Interviewer: The target is a calcium-binding protein from Anaeramoeba flamelloides, possibly a single domain: MGGCSTKIKLDEEIEKRIQENTEFDLEEIRLLYKRFMKENPDGVVRKEDFHLITEELGFKDDYFADLLFEAIDTEGNGKIDFEELCKTMSTTMRGKLDQKLEFVFKVYDLDGNGLIERDELHNISEAIFKMVGENSIFQDNDEVQKYIDEAFDEADQDGDGGISLEEFKSIAKSDPKFLQSLGPFRA

The starting minibinder is: KKKKKKKRRKMLRLLLRLTHIAIEFVLMGIFFVLFGGDGERVDKIMRFMEREMREVMREMREVR

Predicted complex (target, then binder):
């Protein structure tokens, strides 16, 4: 069908699931889908596509990008579809505090053992500083790595050496600046 | 010894906030790119992230 094409529409069953399982209304879902399909014509974001995006943001390696990809790819099939993106955006941008913290914890918890461990925090912090390393803040990476070791050295003597989801939530809820996350950007 | 544990718990809180800031802003940047956001807005998101991270780094240095 040459110039008078049939427009691609989101499956009504998927649209309903997104509306029921996210904070987005129907108008938002339809606009987001139109934009998503324009930028991602085959309807999925593969890991290689994701790496190109994170490289544009300044990432120098794939470690942090892979953590984020796997946290979004809840089905674990190596592809992120529109529904998974909408769920992640709803959780991270509009979700309740516990939901946001559970997603962030999942990014940290590489092996799924329910703990944030010293090595995971080292790796994530290093990847983040590599991302911003062309600016002055990266000069502090060695300092942050020392702070991590110092924080965990005392924890290892007192406990299991990791931070559980419940401890993570407790720490975050005790900090007013965690409560001032990206939510205000909606207004 | 209790003062030392309180100081380290404060440091751990700041470390987790630092990485939380990065995760949130990077995700926002990713979503902007995936949904056709312009590069100027992506740059603003990343600069805001850097500013917030500098604030946390300043607090961490004050603990030490």

Designer: All structures and binding effects here are computed, not measured.

Interviewer: What do M11Q, L16F, T19S and R54E do in round one?

Designer: Binder Leu16 rests on target Phe168 and Ile171, while Thr19 hydrogen-bonds to target Tyr108. Met11 and Arg54 touch target Tyr147 and Ile137, respectively. Predicted affinity barely changes. Phe16 reaches more hydrophobic residues, but Ser19 loses target Ile124 and Ile128, so the effects may cancel.

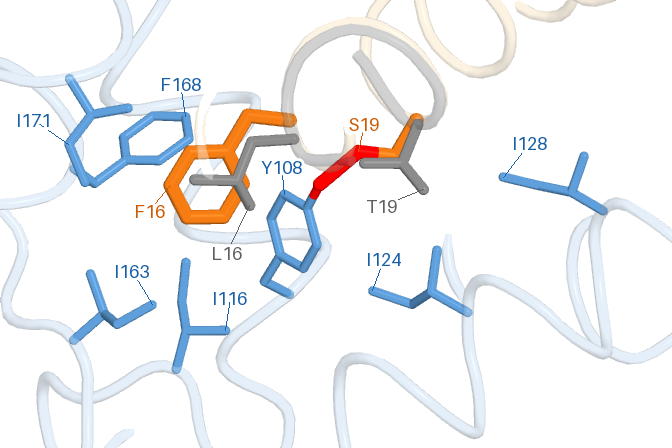
L16F and T19S near target Tyr108 and Phe168, with old side chains gray, new ones orange and target residues blue. The close-ups each come from a single predicted structure, whose polar contacts are dashed; a bond that most other predictions lack is treated as absent in the text.

Interviewer: Round two brings V33G, M57Q, M60A and R64K.

Designer: The originals touch target Ile53, Val144 and Tyr147, among others. Predicted affinity falls sharply. The binder shifts and all four replacements make little contact, suggesting too much hydrophobic packing is lost.

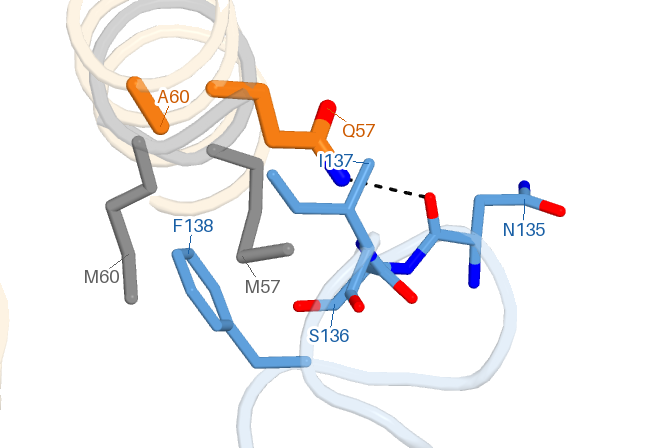
M57Q and M60A near target Ile137 and Phe138, with the old binder overlaid on the new pose.

Interviewer: And K4A, T19K, H20Y and M49F?

Designer: These change contacts with target Glu154, Tyr108, Phe178 and Met131, respectively. The design is predicted to bind more weakly. Binder Lys19 hydrogen-bonds to target Ser125, but burying its charge among hydrophobic residues is probably costly.

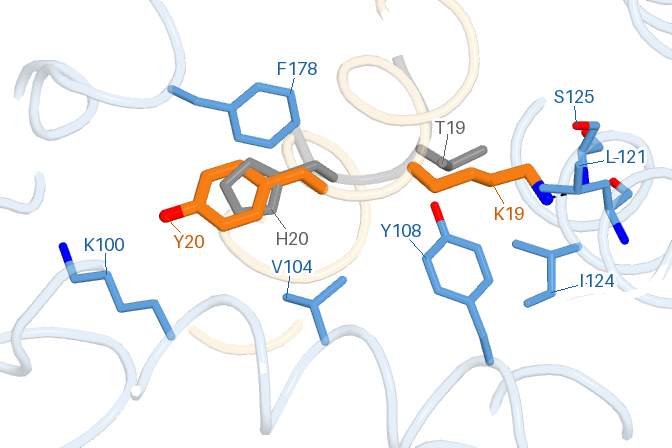
T19K and H20Y near target Tyr108, Ser125 and Phe178.

Interviewer: What about L16M, E50H, M57L and R64N?

Designer: Binder Leu16 touches target Phe168, Glu50 grazes target Val132, Met57 meets target Val144, and Arg64 pairs with target Glu150. The predicted effect is neutral. Met16 keeps the same partners and Leu57 finds target Phe129, so both positions seem to tolerate hydrophobic exchanges.

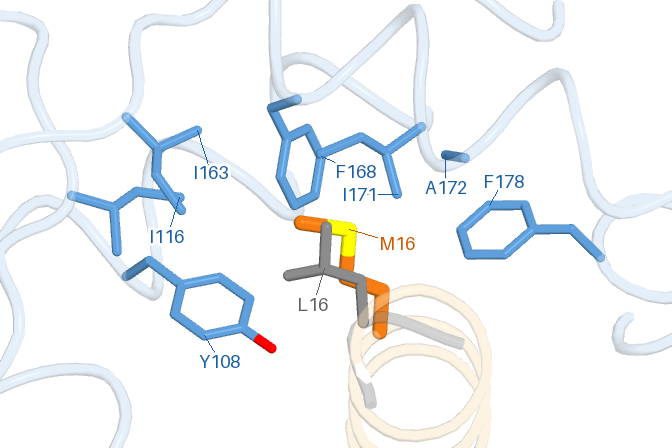
L16M beside target Phe168 and Ile171.

Interviewer: Round five tries R13L, L16I, I30Y and M57K.

Designer: Binder Ile30 nestles among target Phe50, Ile53, Thr54 and Leu57; the others touch target Ile171 or Ile137. The modelled interface deteriorates. The pose shifts and Tyr30 reaches target Asn40 instead, perhaps because its ring outgrows the original pocket.

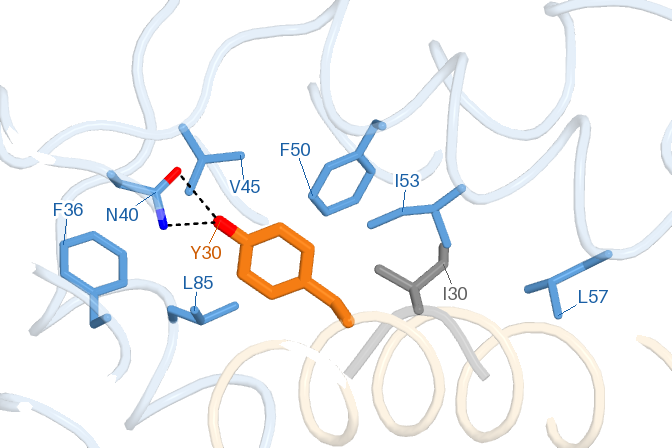
I30Y near target Asn40, Phe50 and Ile53.

Interviewer: How do L16D, E24A, F25M and L27V fare?

Designer: Binder Leu16 and Leu27 contact target Phe168 and Phe103, respectively, while Glu24 and Phe25 share target Leu182. Predicted binding is far weaker, in a different pose. Asp16 lies near the like-charged target Asp175, and its charge probably cannot suit leucine's oily site.

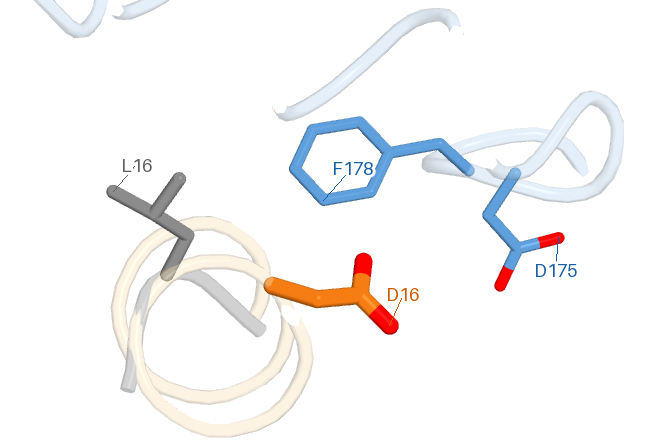
L16D near target Asp175 and Phe178, with the old binder overlaid on the new pose.

Interviewer: Next come L12Q, E24G, L34H and M60R.

Designer: The originals lean on target Ile163, Leu182, Val45 and Tyr147, respectively. The predicted effect is strongly negative. No reliable pose emerges, so contacts cannot explain it. Three hydrophobic residues turning polar, plus a helix-loosening glycine, could be responsible.

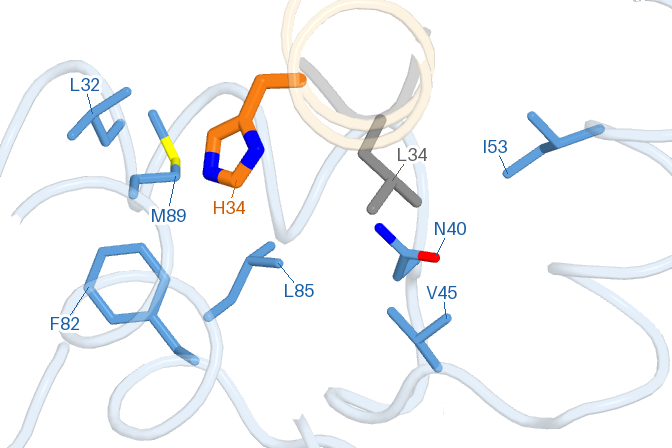
L34H near target Asn40, Val45 and Leu85.

Interviewer: What happens with K4E, F35M, E50M and M57I?

Designer: Binder Lys4 pairs with target Glu154, and Phe35 sits against target Leu32 and Phe36. Glu50 and Met57 lie by target Ile137. Predicted affinity holds steady. Met35 retains both those neighbors and the Lys4 salt bridge vanishes, suggesting neither ring nor bridge is essential.

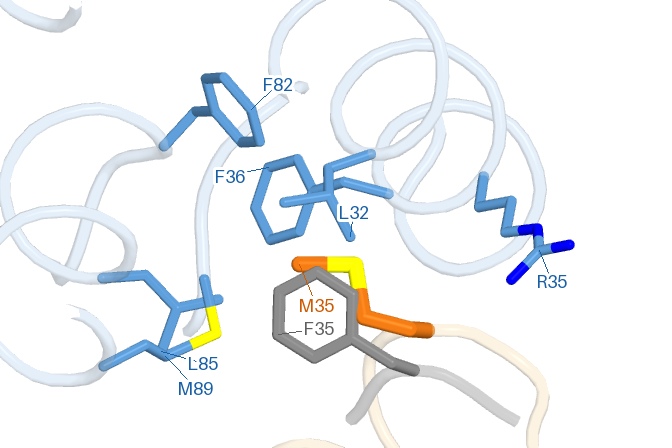
F35M beside target Leu32, Arg35 and Phe36.

Interviewer: Round nine combines E24M, F31Y, V33T and F35I.

Designer: Binder Phe31 and Phe35 share target Met89, while Glu24 touches target Leu182 and Val33 target Ile53. The set is predicted to weaken binding. Tyr31 hydrogen-bonds to target Thr92, but Ile35 loses target Arg35 and Phe36, possibly lacking the reach of phenylalanine or methionine.

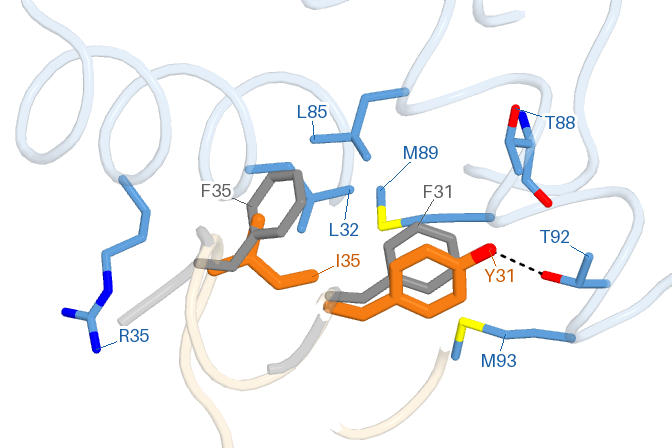
F35I and F31Y near target Leu32, Met89 and Thr92.

Interviewer: And I23P, F25L, L34I and E50Y?

Designer: Binder Ile23 lies among target Phe64, Val104, Val107 and Tyr108. The others border target Leu182, Val45 and Val132, respectively. Predicted affinity falls. Ile34 preserves its contacts, but Pro23 loses both valines and probably strains the first helix.

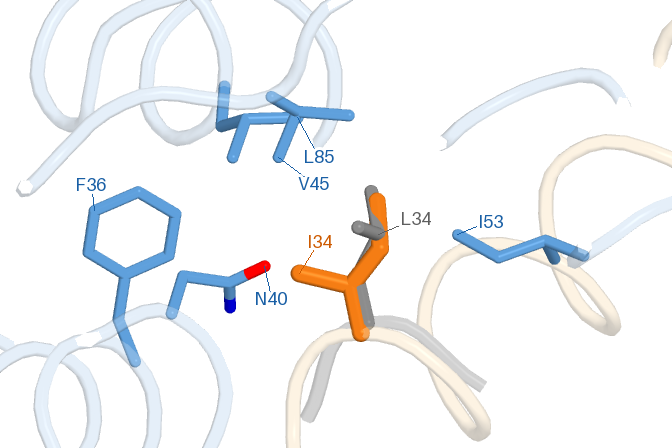
L34I near target Phe36, Val45 and Leu85.

Interviewer: What of R8Y, L15I, R17Y and R64L?

Designer: The binder's arginines meet target Glu154, Asp175 and Glu150, respectively, and Leu15 touches target Tyr147 and Ile148. The design is predicted to bind more weakly. The salt bridges from 17 and 64 disappear and Ile15 loses target Tyr147. Removing three positive charges may suit this acidic surface poorly.

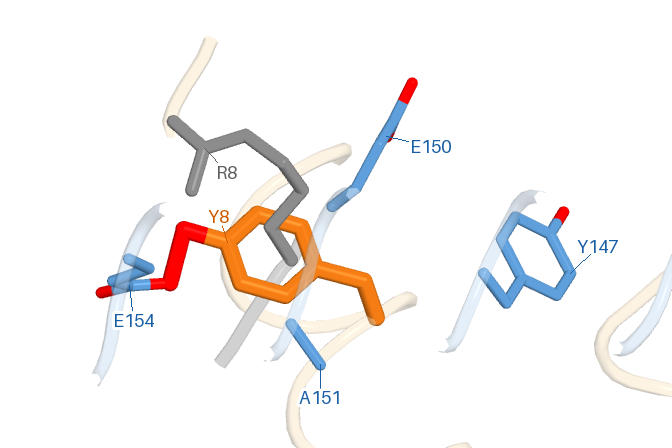
R8Y near target Tyr147, Glu150 and Glu154.

Interviewer: Round twelve makes R13Q, I23V, V26A and M57I.

Designer: Binder Ile23 and Val26 share target Phe64, Arg13 touches target Asp175, and Met57 meets target Ile137. Predicted affinity rises, making this the running best, with all four mutations kept. Gln13 hydrogen-bonds to target Ser174, Val23 gains target Phe103, and Ala26 touches only target Phe59. Smaller side chains may seat the helix better, though no mutation is isolated.

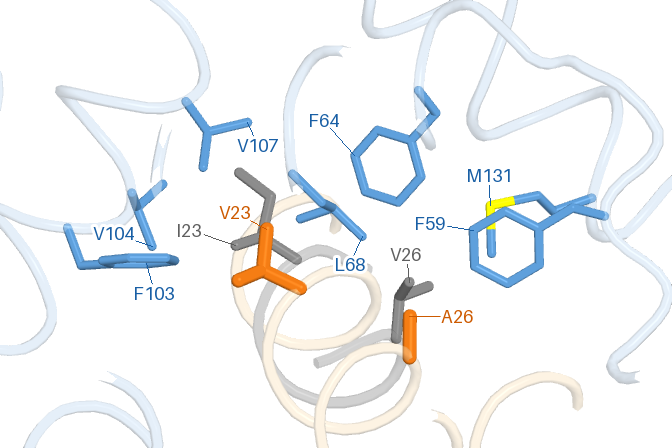
I23V and V26A near target Phe59, Phe64 and Phe103.

Interviewer: From there, what do A26I, M49H, M53Y and I57Y do?

Designer: The originals touch target Phe59, Met131, Ile128 and Phe129, respectively. The modelled interface deteriorates badly. Binder Ile26 and Tyr57 add contacts, while His49 has no stable partner. Extra bulk may crowd the interface, since contacts also disappear at binder Leu18, Ile30 and Phe31.

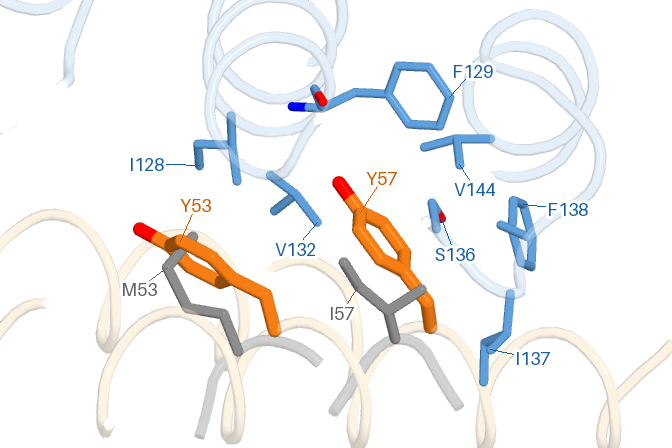
I57Y and M53Y near target Ile128, Phe129 and Val132.

Interviewer: How about L12M, L16F, T19V and F35M?

Designer: Binder Leu12 and Leu16 share target Ile171, Thr19 hydrogen-bonds to target Tyr108, and Phe35 touches target Phe36. These mutations are predicted to strengthen binding, and all four enter the running best. Met12 reaches target Leu121, Phe16 adds target Tyr108 and Ile163, and Val19 trades its hydrogen bond for packing on target Ile124. Fuller hydrophobic packing plausibly helps. L16F and F35M each appear in earlier neutral rounds, so credit stays with the combination.

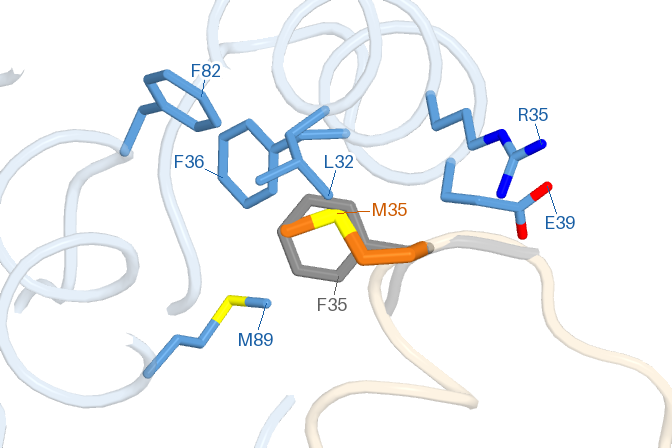
F35M near target Leu32, Phe36 and Met89.

Interviewer: Round fifteen tests Q13N, H20Y, A22T and I57E.

Designer: The originals contact target Ser174, Phe178, Phe64 and Phe129, respectively. The predicted effect is negative. Binder Asn13 loses its Ser174 bonds, and Glu57 leaves target Phe129 and Val132. Tyr20 adds target Lys100, but probably cannot offset those losses.

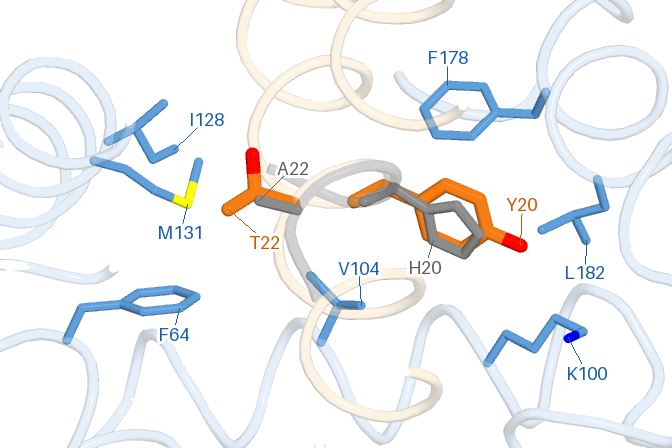
H20Y and A22T near target Phe64, Lys100 and Phe178.

Interviewer: And R8K, F31Y, L34H and G36I?

Designer: Binder Arg8 pairs with target Glu150, Phe31 and Leu34 share target Leu85, and Gly36 skims target Glu39. Predicted affinity is essentially unchanged. Tyr31 and His34 hydrogen-bond to target Thr92 and Asn40, respectively, perhaps compensating for lost packing. So L34H need not be the culprit in round seven.

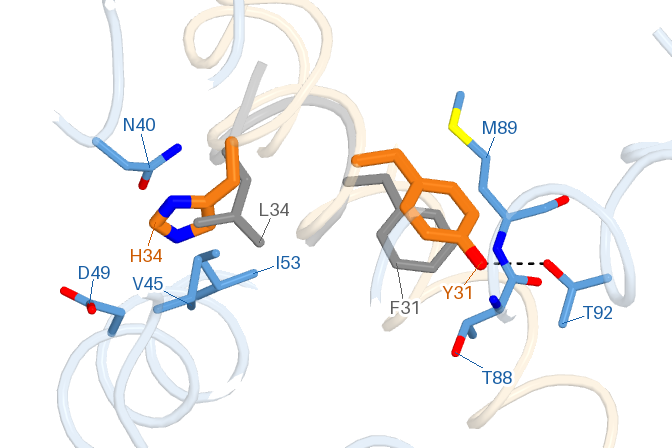
L34H and F31Y near target Asn40 and Thr92.

Interviewer: What follows from Q13R, L27S, F31M and G36Y?

Designer: Binder Gln13 bonds to target Ser174, Leu27 touches target Leu68 and Phe103, Phe31 meets target Met89, and Gly36 makes little contact. Predicted binding stays about level. Arg13 and Ser27 hardly engage, but Met31 keeps its partners. Tyr36 gains target Leu32 and Met89, which may balance the losses.

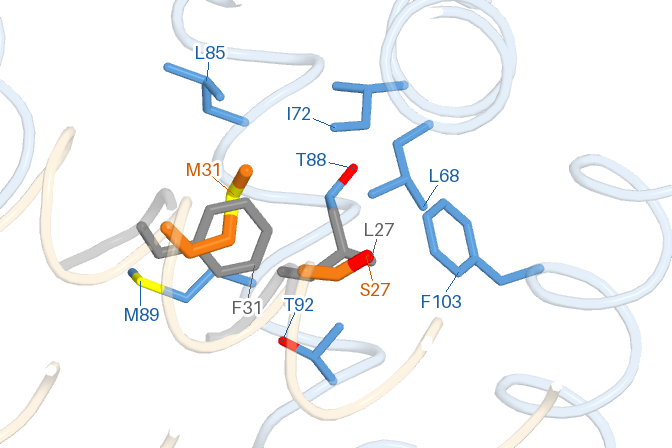
F31M and L27S near target Leu68, Met89 and Phe103.

Interviewer: And L15F, H20W, A22W and M46I?

Designer: The originals touch target Leu121, Phe178, Phe64 and Leu57, respectively. Predicted affinity drops steeply. The new rings add contacts, but binder Val23 loses target Val104 and Val107, suggesting that they displace the helix.

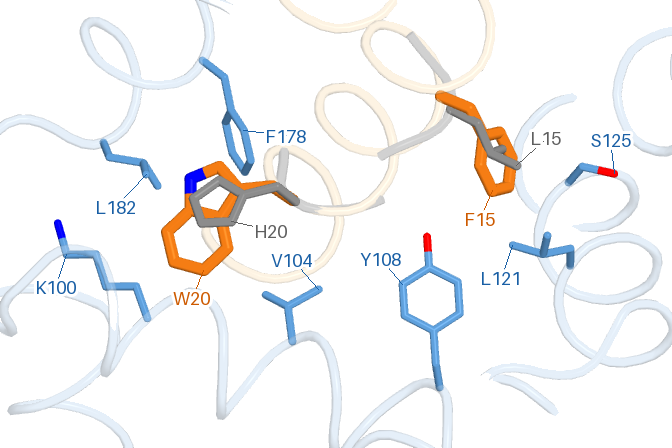
H20W and L15F near target Leu121, Ser125 and Phe178.

Interviewer: Which design is best overall?

Designer: The one from round fourteen, predicted to bind more tightly than the start. It carries L12M, R13Q, L16F, T19V, I23V, V26A, F35M and M57I: KKKKKKKRRKMMQLLFRLVHIAVEFALMGIFFVLMGGDGERVDKIMRFMEREMREVIREMREVR

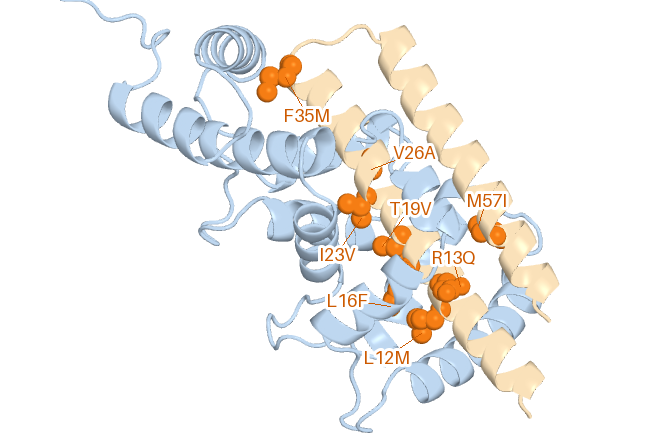
The final complex, with the target pale blue, the binder pale orange and mutated side chains as orange spheres.

Interviewer: What does this target want from a binder?

Designer: The predictions favor a long, hydrophobic first helix with carefully sized side chains. Binder Met12, Leu15, Phe16 and Val19 cover the patch around target Tyr108, Leu121 and Ile171. Small residues at binder 22, 23 and 26 suit target Phe59 and Phe64. Ile30, Phe31, Leu34 and Met35 extend the packing toward target Ile53, Leu85 and Phe36, and the second helix contributes Ile57 against target Phe129.

At the edges, the predictions favor binder arginines facing target Glu150 and Asp175, and accommodate polar groups at 13, 31 and 34 that find hydrogen-bond partners. They disfavor charges at 16, 19 or 57, proline within the first helix, and large rings at 20, 22, 30, 53 or 57. Because mutations arrive in groups, each preference remains an inference.